The target is the bacterial Cys-tRNA(Pro)/Cys-tRNA(Cys) deacylase.

Target sequence: MTSTPGLKFLEKQGVAVTLHPYDYDPSADAVGLQAAEALGTDPALTLKTLMVEVDGKPACVVLPSDRQLSMKKVAAAFGGKSAAMMLPAKAEKLTGYRVGGISPFGQKKPVPTVMEESPLAAPKVWINAGARGLLLGIAPGDALRVLGAKAASVLA

Starting minibinder sequence: MEEYIDRLIERTKRSDDFLEAADNSFELLREEAEARGYDEEEVQQLIQRLFERVQVAYQEYLEKQ

Backbone model:
């Protein structure tokens, strides 16, 4: 188990998390649901991290792995006019993570973050810990607090 | 469009610079989708689909390094 910047960040914040490694299949044509299937977690509570640009400014969105973003709602959530997916090369450079293992925690250059509101009523969600094949479990309130994130409706 | 996404992924996997090829694949996907008459919302959904496929292909590429 490799320590990641995100795990170090959470440890420094004193936030309790659980670690959930899974067997990432690089040969599959898997969609964003691979982790939930491997761990037996609810797909609606197994979240993915997508980097976006809102009016040209980098931002981070955390959402259920079984859903897609509405770029219109993303733009509104950040108070902007337009939003688009950040390209892979920029996402790696900005976050310090590899694409496929991006965590919202401990990013190299912190950016404004929004969490989709629908899973936040649950006691626990699963988020990438900063490495492929590794999720962390965390209380949503703790995630919002340490990220300084807003909850908003951003799903397509 | 899935067949086109398949071709973009195969092209990206064979490139010398995976991330640069992946970035270019997003541009090609948008152009093709617009040429086929997809609206902006549909294009954004296809872009997110391509991103998911790129993540999987990238892991495979990195394991071969």
């Amino acid at each position: 188990m490799t320590s990641t910047p995100g795990l170090k960040f959470l440890e420094k914040q004193g936030v309790a998390v659980t670690l959930h490694p899974y067997d990432y299949d690089p040969s599959a044509d898997a969609v964003g649901l691979q982790a939930a299937e491997a761990l037996g977690t609810d797909p609606a509570l197994t979240l993915k991290t997508l980097m976006v640009e809102v009016d040209g400014k980098p931002a981070c969105v955390v959402l259920p792995s079984d859903r897609q973003l509405s770029m219109k709602k993303v733009a509104a959530a950040f108070g902007g006019k337009s939003a688009a997916m950040m390209l892979p090369a920029k996402a790696e450079k900005l976050t310090g993570y590899r694409v496929g293992g991006i965590s919202p925690f401990g990013q190299k250059k912190p950016v404004p973050t929004v969490m989709e509101e629908s899973p936040l009523a649950a006691p626990k969600v699963w988020i990438n810990a900063g490495a492929r094949g590794l999720l962390l479990g965390i209380a949503p309130g703790d995630a919002l607090r340490v990220l300084g994130a807003k909850a908003a409706s951003v799903l397509a | 469009m899935e067949e086109y996404i398949d071709r973009l992924i195969e092209r990206t996997k064979r490139s010398d610079d995976f991330l640069e090829a992946a970035d270019n694949s997003f541009e090609l996907l948008r152009e093709e989708a617009e040429a086929r008459g997809y609206d902006e919302e549909e294009v954004q959904q296809l872009i997110q689909r391509l991103f998911e496929r790129v993540q999987v292909a990238y892991q495979e590429y990195l394991e071969k390094q």

All structures and effects on binding here are computed, reflecting a model's judgement of each interface rather than any measurement.

What happens with A22→Q, in the binder's second helix, where alanine only grazes target P88?

Prediction: The mutant binds far worse, so the starting sequence remains the working design. Glutamine rests against P88, but binder L19, Q45 and F51 lose touch with target A89, Q68 and L50, respectively. The longer side chain may wedge the surfaces apart.

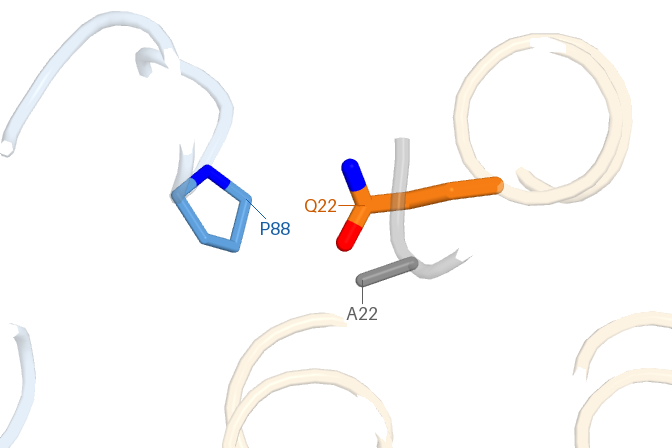
A22→Q beside target P88, with the old side chain gray, the new one orange and target residues blue. In every panel, a dashed line is a polar contact in that particular model; the text follows the consensus of the predictions, so the two can differ.

What does F26→W do, one turn along, where phenylalanine lies against target L87 and P88?

Prediction: This change is expected to help, and it enters the working design. Tryptophan keeps both partners. Binder A22 settles onto target P88, D23 onto A89 and Q44 onto A84, although F51 leaves P88. The broader ring probably suits this nonpolar loop.

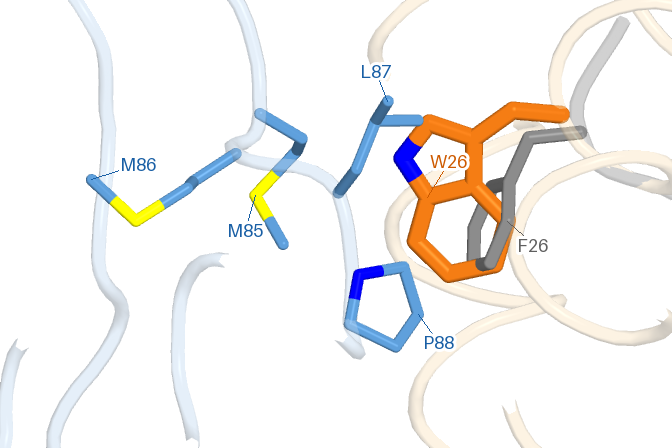
F26→W with target M85, M86, L87 and P88.

How does E60→Q fare, in the third helix, where glutamate only brushes target P26?

Prediction: Binding stays about the same, and E60 is kept. Glutamine leans on the proline and hydrogen-bonds to its backbone, but a bond at the edge of the interface may gain little over bonding to water.

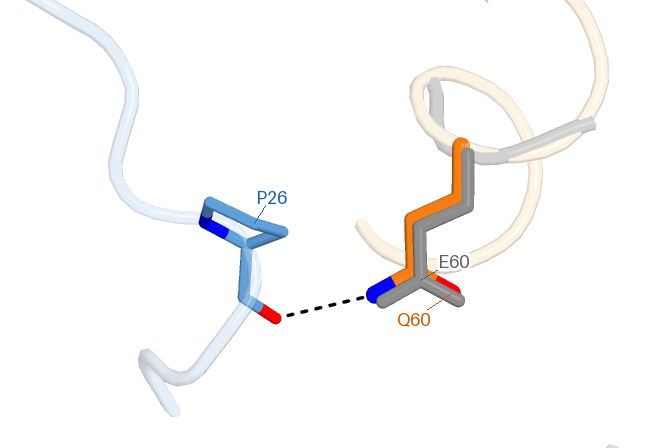
E60→Q near target P26.

What if W26→F, Q45→S and R53→E come together? W26 covers target L87 and P88, the backbone of Q45 hydrogen-bonds to target Q68, and R53 skims target D29.

Prediction: The mutant binds better and becomes the working design. Serine keeps the backbone bond and adds a side-chain bond to Q68, while E53 has no steady partner. F26 holds L87 and P88, binder F51 regains P88, and binder Q55 lets go of target V31. The serine bond is a plausible contributor, but no change is tested alone.

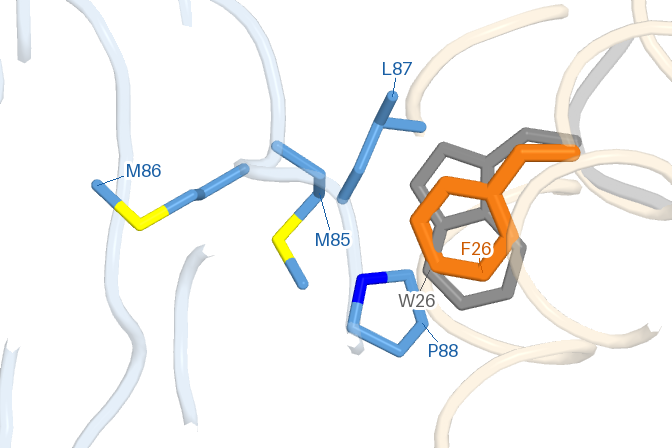
W26→F with target M85, M86, L87 and P88.

What comes of A22→E, F26→L and R49→I? A22 sits on target P88, F26 on L87 and P88, and R49 hardly reaches target Q68.

Prediction: Together they are expected to hurt badly, and none is kept. The model cannot place the binder with confidence. A long side chain at 22 may crowd P88, as glutamine seemed to, though the other changes could also be responsible.

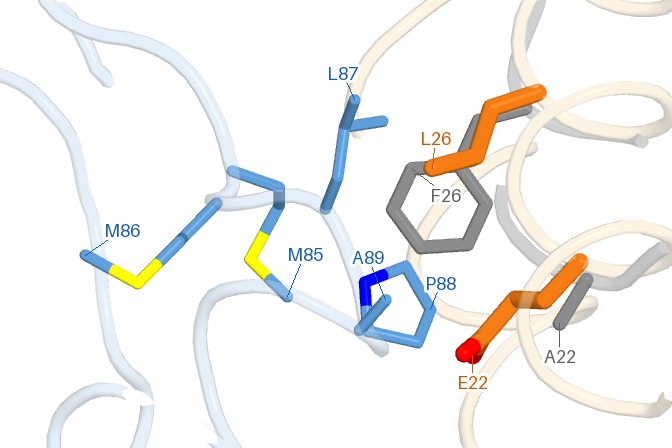
F26→L and A22→E laid onto the working design's pose, with target M85 through A89.

What about L19→F, Q44→N and E53→I? In the second helix, L19 meets target P88, A89 and E92. In the third, Q44 touches target M71 and A84 and hydrogen-bonds to the M85 backbone, while E53 has no regular partner.

Prediction: Much worse binding is expected, with no reliable placement, so the working design stands. A ring may not fit at 19, and asparagine may fall short of M85, but these effects cannot be separated.

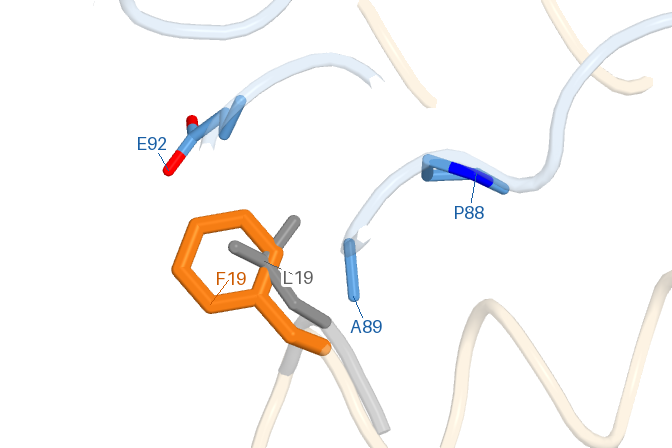
L19→F laid onto the working design's pose, with target P88, A89 and E92.

What follows from E52→D, in the middle of the third helix, where glutamate forms a salt bridge with target K48?

Prediction: This mutant binds far worse and is dropped. Aspartate finds no lasting partner and the binder shifts. Binder A22 loses target P88, D23 its side-on contact with A89, and Q44 its bond to M85. The charge is unchanged, so the likely problem is that aspartate, one carbon shorter, cannot reach the lysine.

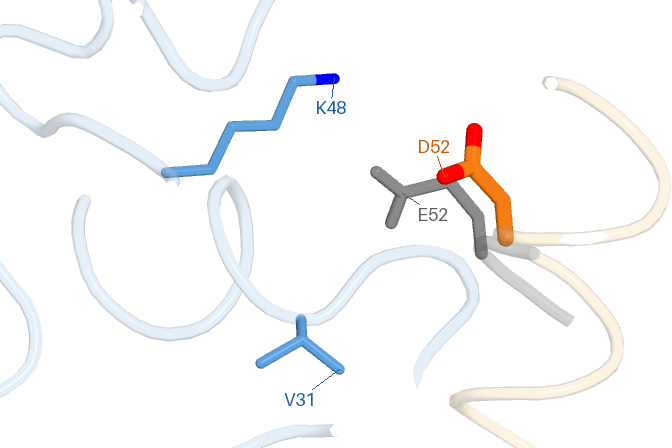
E52→D with target V31 and K48.

How do F26→H, F51→M and L62→I work together? F26 lies on target L87 and P88, F51 nestles among target L50, M85, P88 and V99, and L62 leans on target R98.

Prediction: The combination is expected to hurt, and it is set aside. H26 touches M85 and L87 but misses P88. M51 keeps only M85 and P88, and I62 trades R98 for a faint contact with target R132. Thinner nonpolar coverage is a likely cause, though no single change can be blamed.

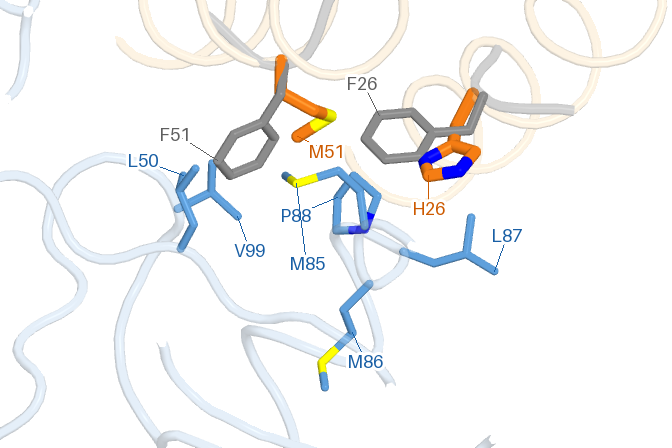
F26→H and F51→M with target L50, M85 through P88, and V99.

What is the effect of A22→G, Y58→S and L62→I? A22 rests on target P88 and L62 on target R98, while Y58 lies against target V99 and E92 and hydrogen-bonds to the latter.

Prediction: Binding is far worse, and the working design is unchanged. G22 scarcely meets P88, S58 bonds to target R132 instead of E92, and I62 only grazes R98 and R132. Binder E41 gains a bond to the target K72 backbone, and Q48 a contact with M71. These apparently cannot offset the lost packing, and glycine may also loosen the helix.

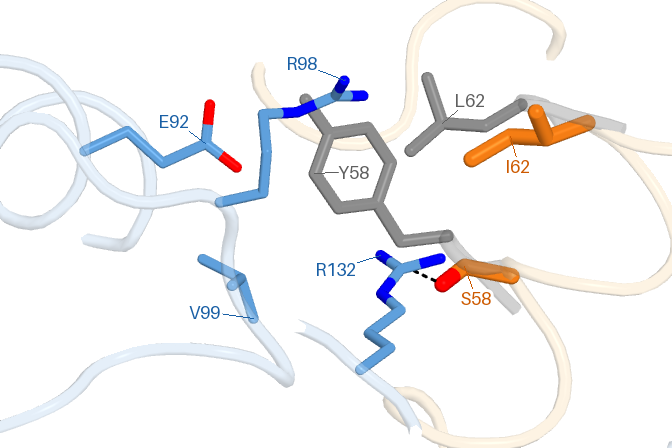
Y58→S and L62→I with target E92, R98, V99 and R132.

What do Q44→I, F51→L and V56→P do along the third helix? Q44 touches target M71 and A84 and bonds to the M85 backbone, F51 sits among target L50, M85, P88 and V99, and V56 meets target V31.

Prediction: A large loss of binding is expected, and all are discarded. No dependable complex emerges. Each is suspect: isoleucine cannot make glutamine's hydrogen bond, leucine fills less space than phenylalanine, and proline tends to break helices.

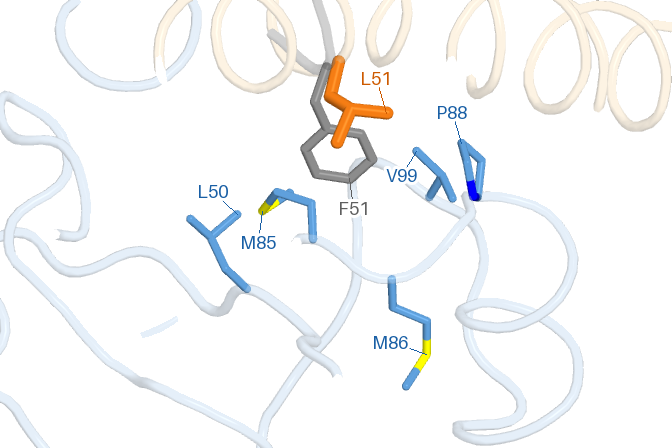
F51→L laid onto the working design's pose, with target L50, M85, M86, P88 and V99.

What happens with Y58→M alone, given tyrosine's hydrogen bond to target E92 and its contact with E92 and V99?

Prediction: The change makes little difference, and Y58 stays. Methionine only brushes target E92, V99 and R132, and binder L62 comes off target R98. The tyrosine's bond therefore seems dispensable.

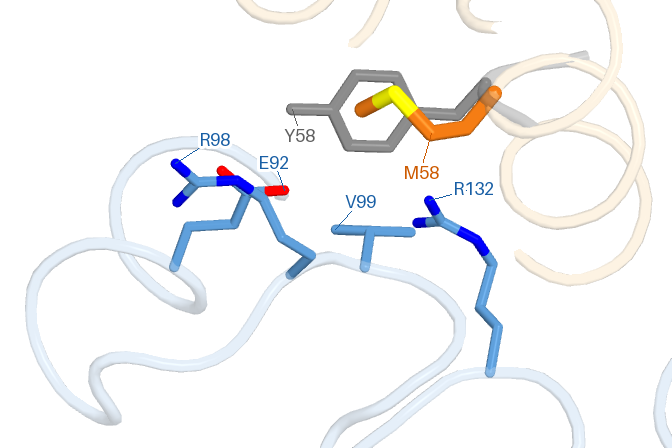
Y58→M with target E92, R98, V99 and R132.

How does R49→P fare, at a third-helix position that makes only glancing contact with target Q68?

Prediction: It is expected to hurt severely and is not adopted. Proline also just skims Q68, but binder S45 loses its hydrogen bonds to that residue, while V56 picks up target P26. Proline lacks the backbone NH that would bond to residue 45 within the helix, so it probably distorts the turn that presents the serine.

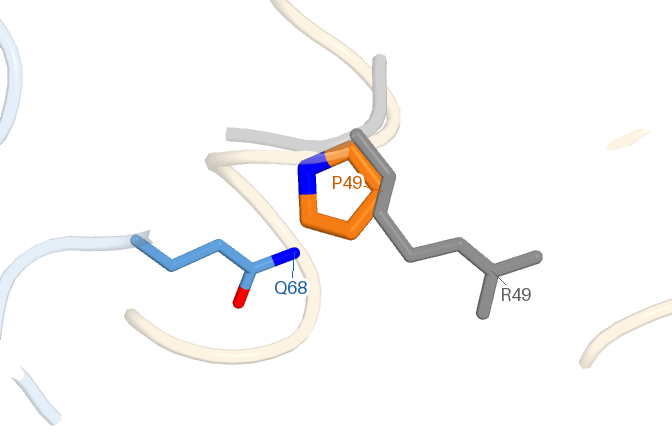
R49→P near target Q68.

What about Y58→I, which puts a branched side chain where tyrosine meets target V99 and bonds to E92?

Prediction: The mutant binds about as well as the working design, which keeps tyrosine. Isoleucine rests on target R132, while binder Q59 loses its bond to R132 and L62 its contact with R98. As with methionine, this end of the interface seems able to rearrange at little cost.

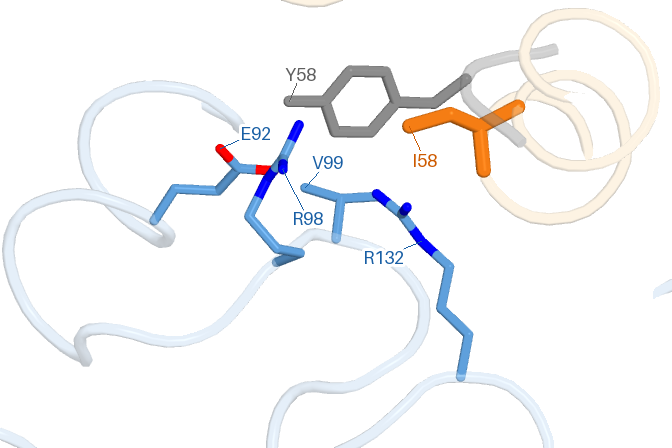
Y58→I with target E92, R98, V99 and R132.

What does L19→Y do, where leucine fits against target P88, A89 and E92?

Prediction: Far worse binding is expected, and L19 stays. The binder's position becomes too uncertain to read contacts from. The earlier mutant containing F19 behaved likewise, which suggests that a rigid aromatic ring is too bulky against the start of this target helix.

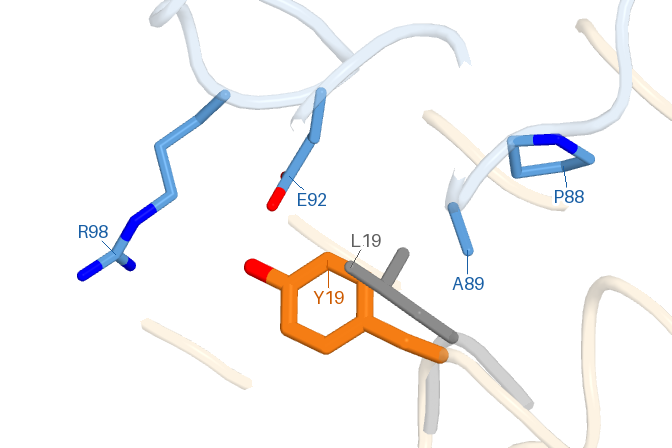
L19→Y laid onto the working design's pose, with target P88, A89, E92 and R98.

What comes of D23→T, in the second helix, where aspartate touches target L87 and A89 and hydrogen-bonds to the A89 backbone?

Prediction: The mutant binds much worse and is not carried forward. Threonine keeps only L87. Binder L19, A22 and F51 lose target E92, P88 and V99, despite new contacts from Q48 to M71 and E60 to P26. Aspartate probably caps an exposed backbone NH at the start of the target helix, holding its neighbours in place.

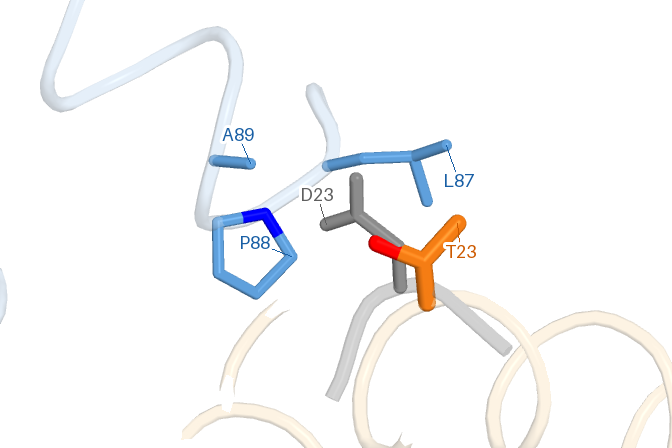
D23→T with target L87, P88 and A89.

What if F51→Y adds a hydroxyl to the ring lying among target L50, M85, P88 and V99?

Prediction: This change is expected to hurt, so F51 is retained. Tyrosine keeps the same partners, and binder E60 gains target P26, but A22, D23 and Q44 lose close packing with target P88, A89 and A84. The hydroxyl may sit poorly in the nonpolar pocket and nudge the binder outward.

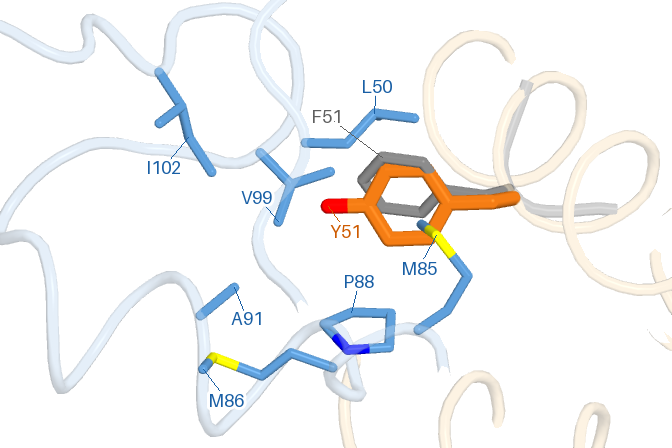
F51→Y with target L50, M85, M86, P88, A91, V99 and I102.

How does Q55→L turn out, one turn along the third helix, where glutamine lies against target G100?

Prediction: Binding becomes far worse, and Q55 remains. Leucine touches both V99 and G100, yet binder L19, A22 and D23 lose packing with target E92, P88 and A89. Its branched tip may tilt the second helix away, though the local contacts alone do not explain so large a loss.

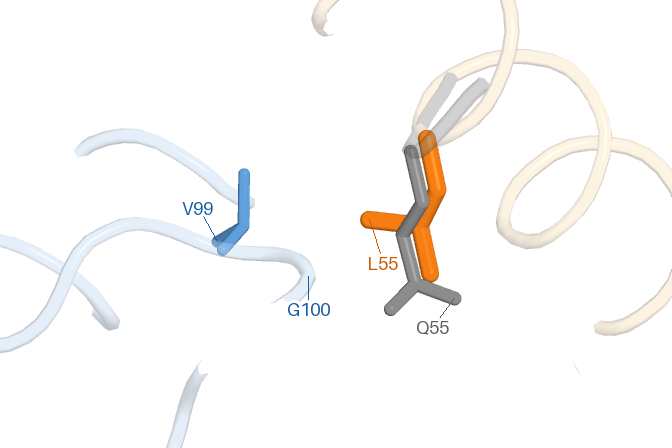
Q55→L with target V99 and G100.

The best design overall is the working design from the W26→F, Q45→S and R53→E mutant. With phenylalanine restored at 26, it differs from the start only by Q45→S and R53→E. It is predicted to bind far better than the start, with a confidently modelled interface.

Final sequence: MEEYIDRLIERTKRSDDFLEAADNSFELLREEAEARGYDEEEVQSLIQRLFEEVQVAYQEYLEKQ

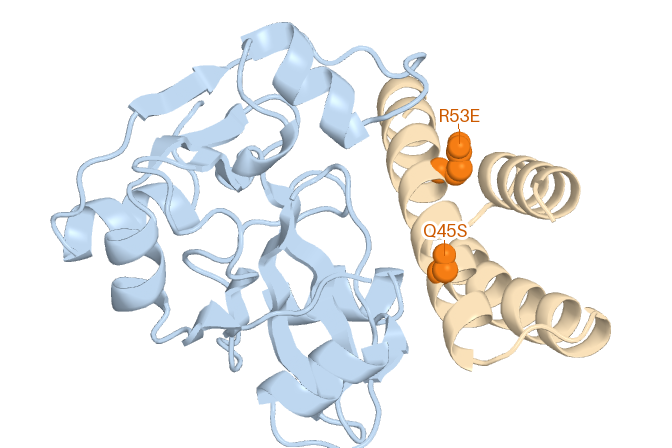
The final complex, with the target pale blue, the binder pale orange and the side chains that differ from the start as orange spheres.

What does this target want from a binder?

The predictions favor a close fit between the second helix and target L87 through E92: leucine at 19, a small alanine at 22, aspartate at 23 to bond to the A89 backbone, and phenylalanine or tryptophan at 26.

On the third helix, they favor phenylalanine at 51 in the nonpolar pocket, glutamate at 52 to reach target K48, and glutamine at 55 against G100. The best design also bonds to target M85, Q68 and L69 through binder Q44, S45 and Q48. S45 and E53 are favored as a pair, their separate worth being unknown. Position 58 accepts methionine or isoleucine, and 60 accepts glutamine, without a predicted gain.

The predictions argue against aromatic rings at 19, long side chains at 22, threonine at 23, a hydroxyl on the ring at 51, a shorter acid at 52, leucine at 55 and proline within the third helix. A new local contact is expected to be a poor trade when it loosens the second helix's hold around target P88 and A89.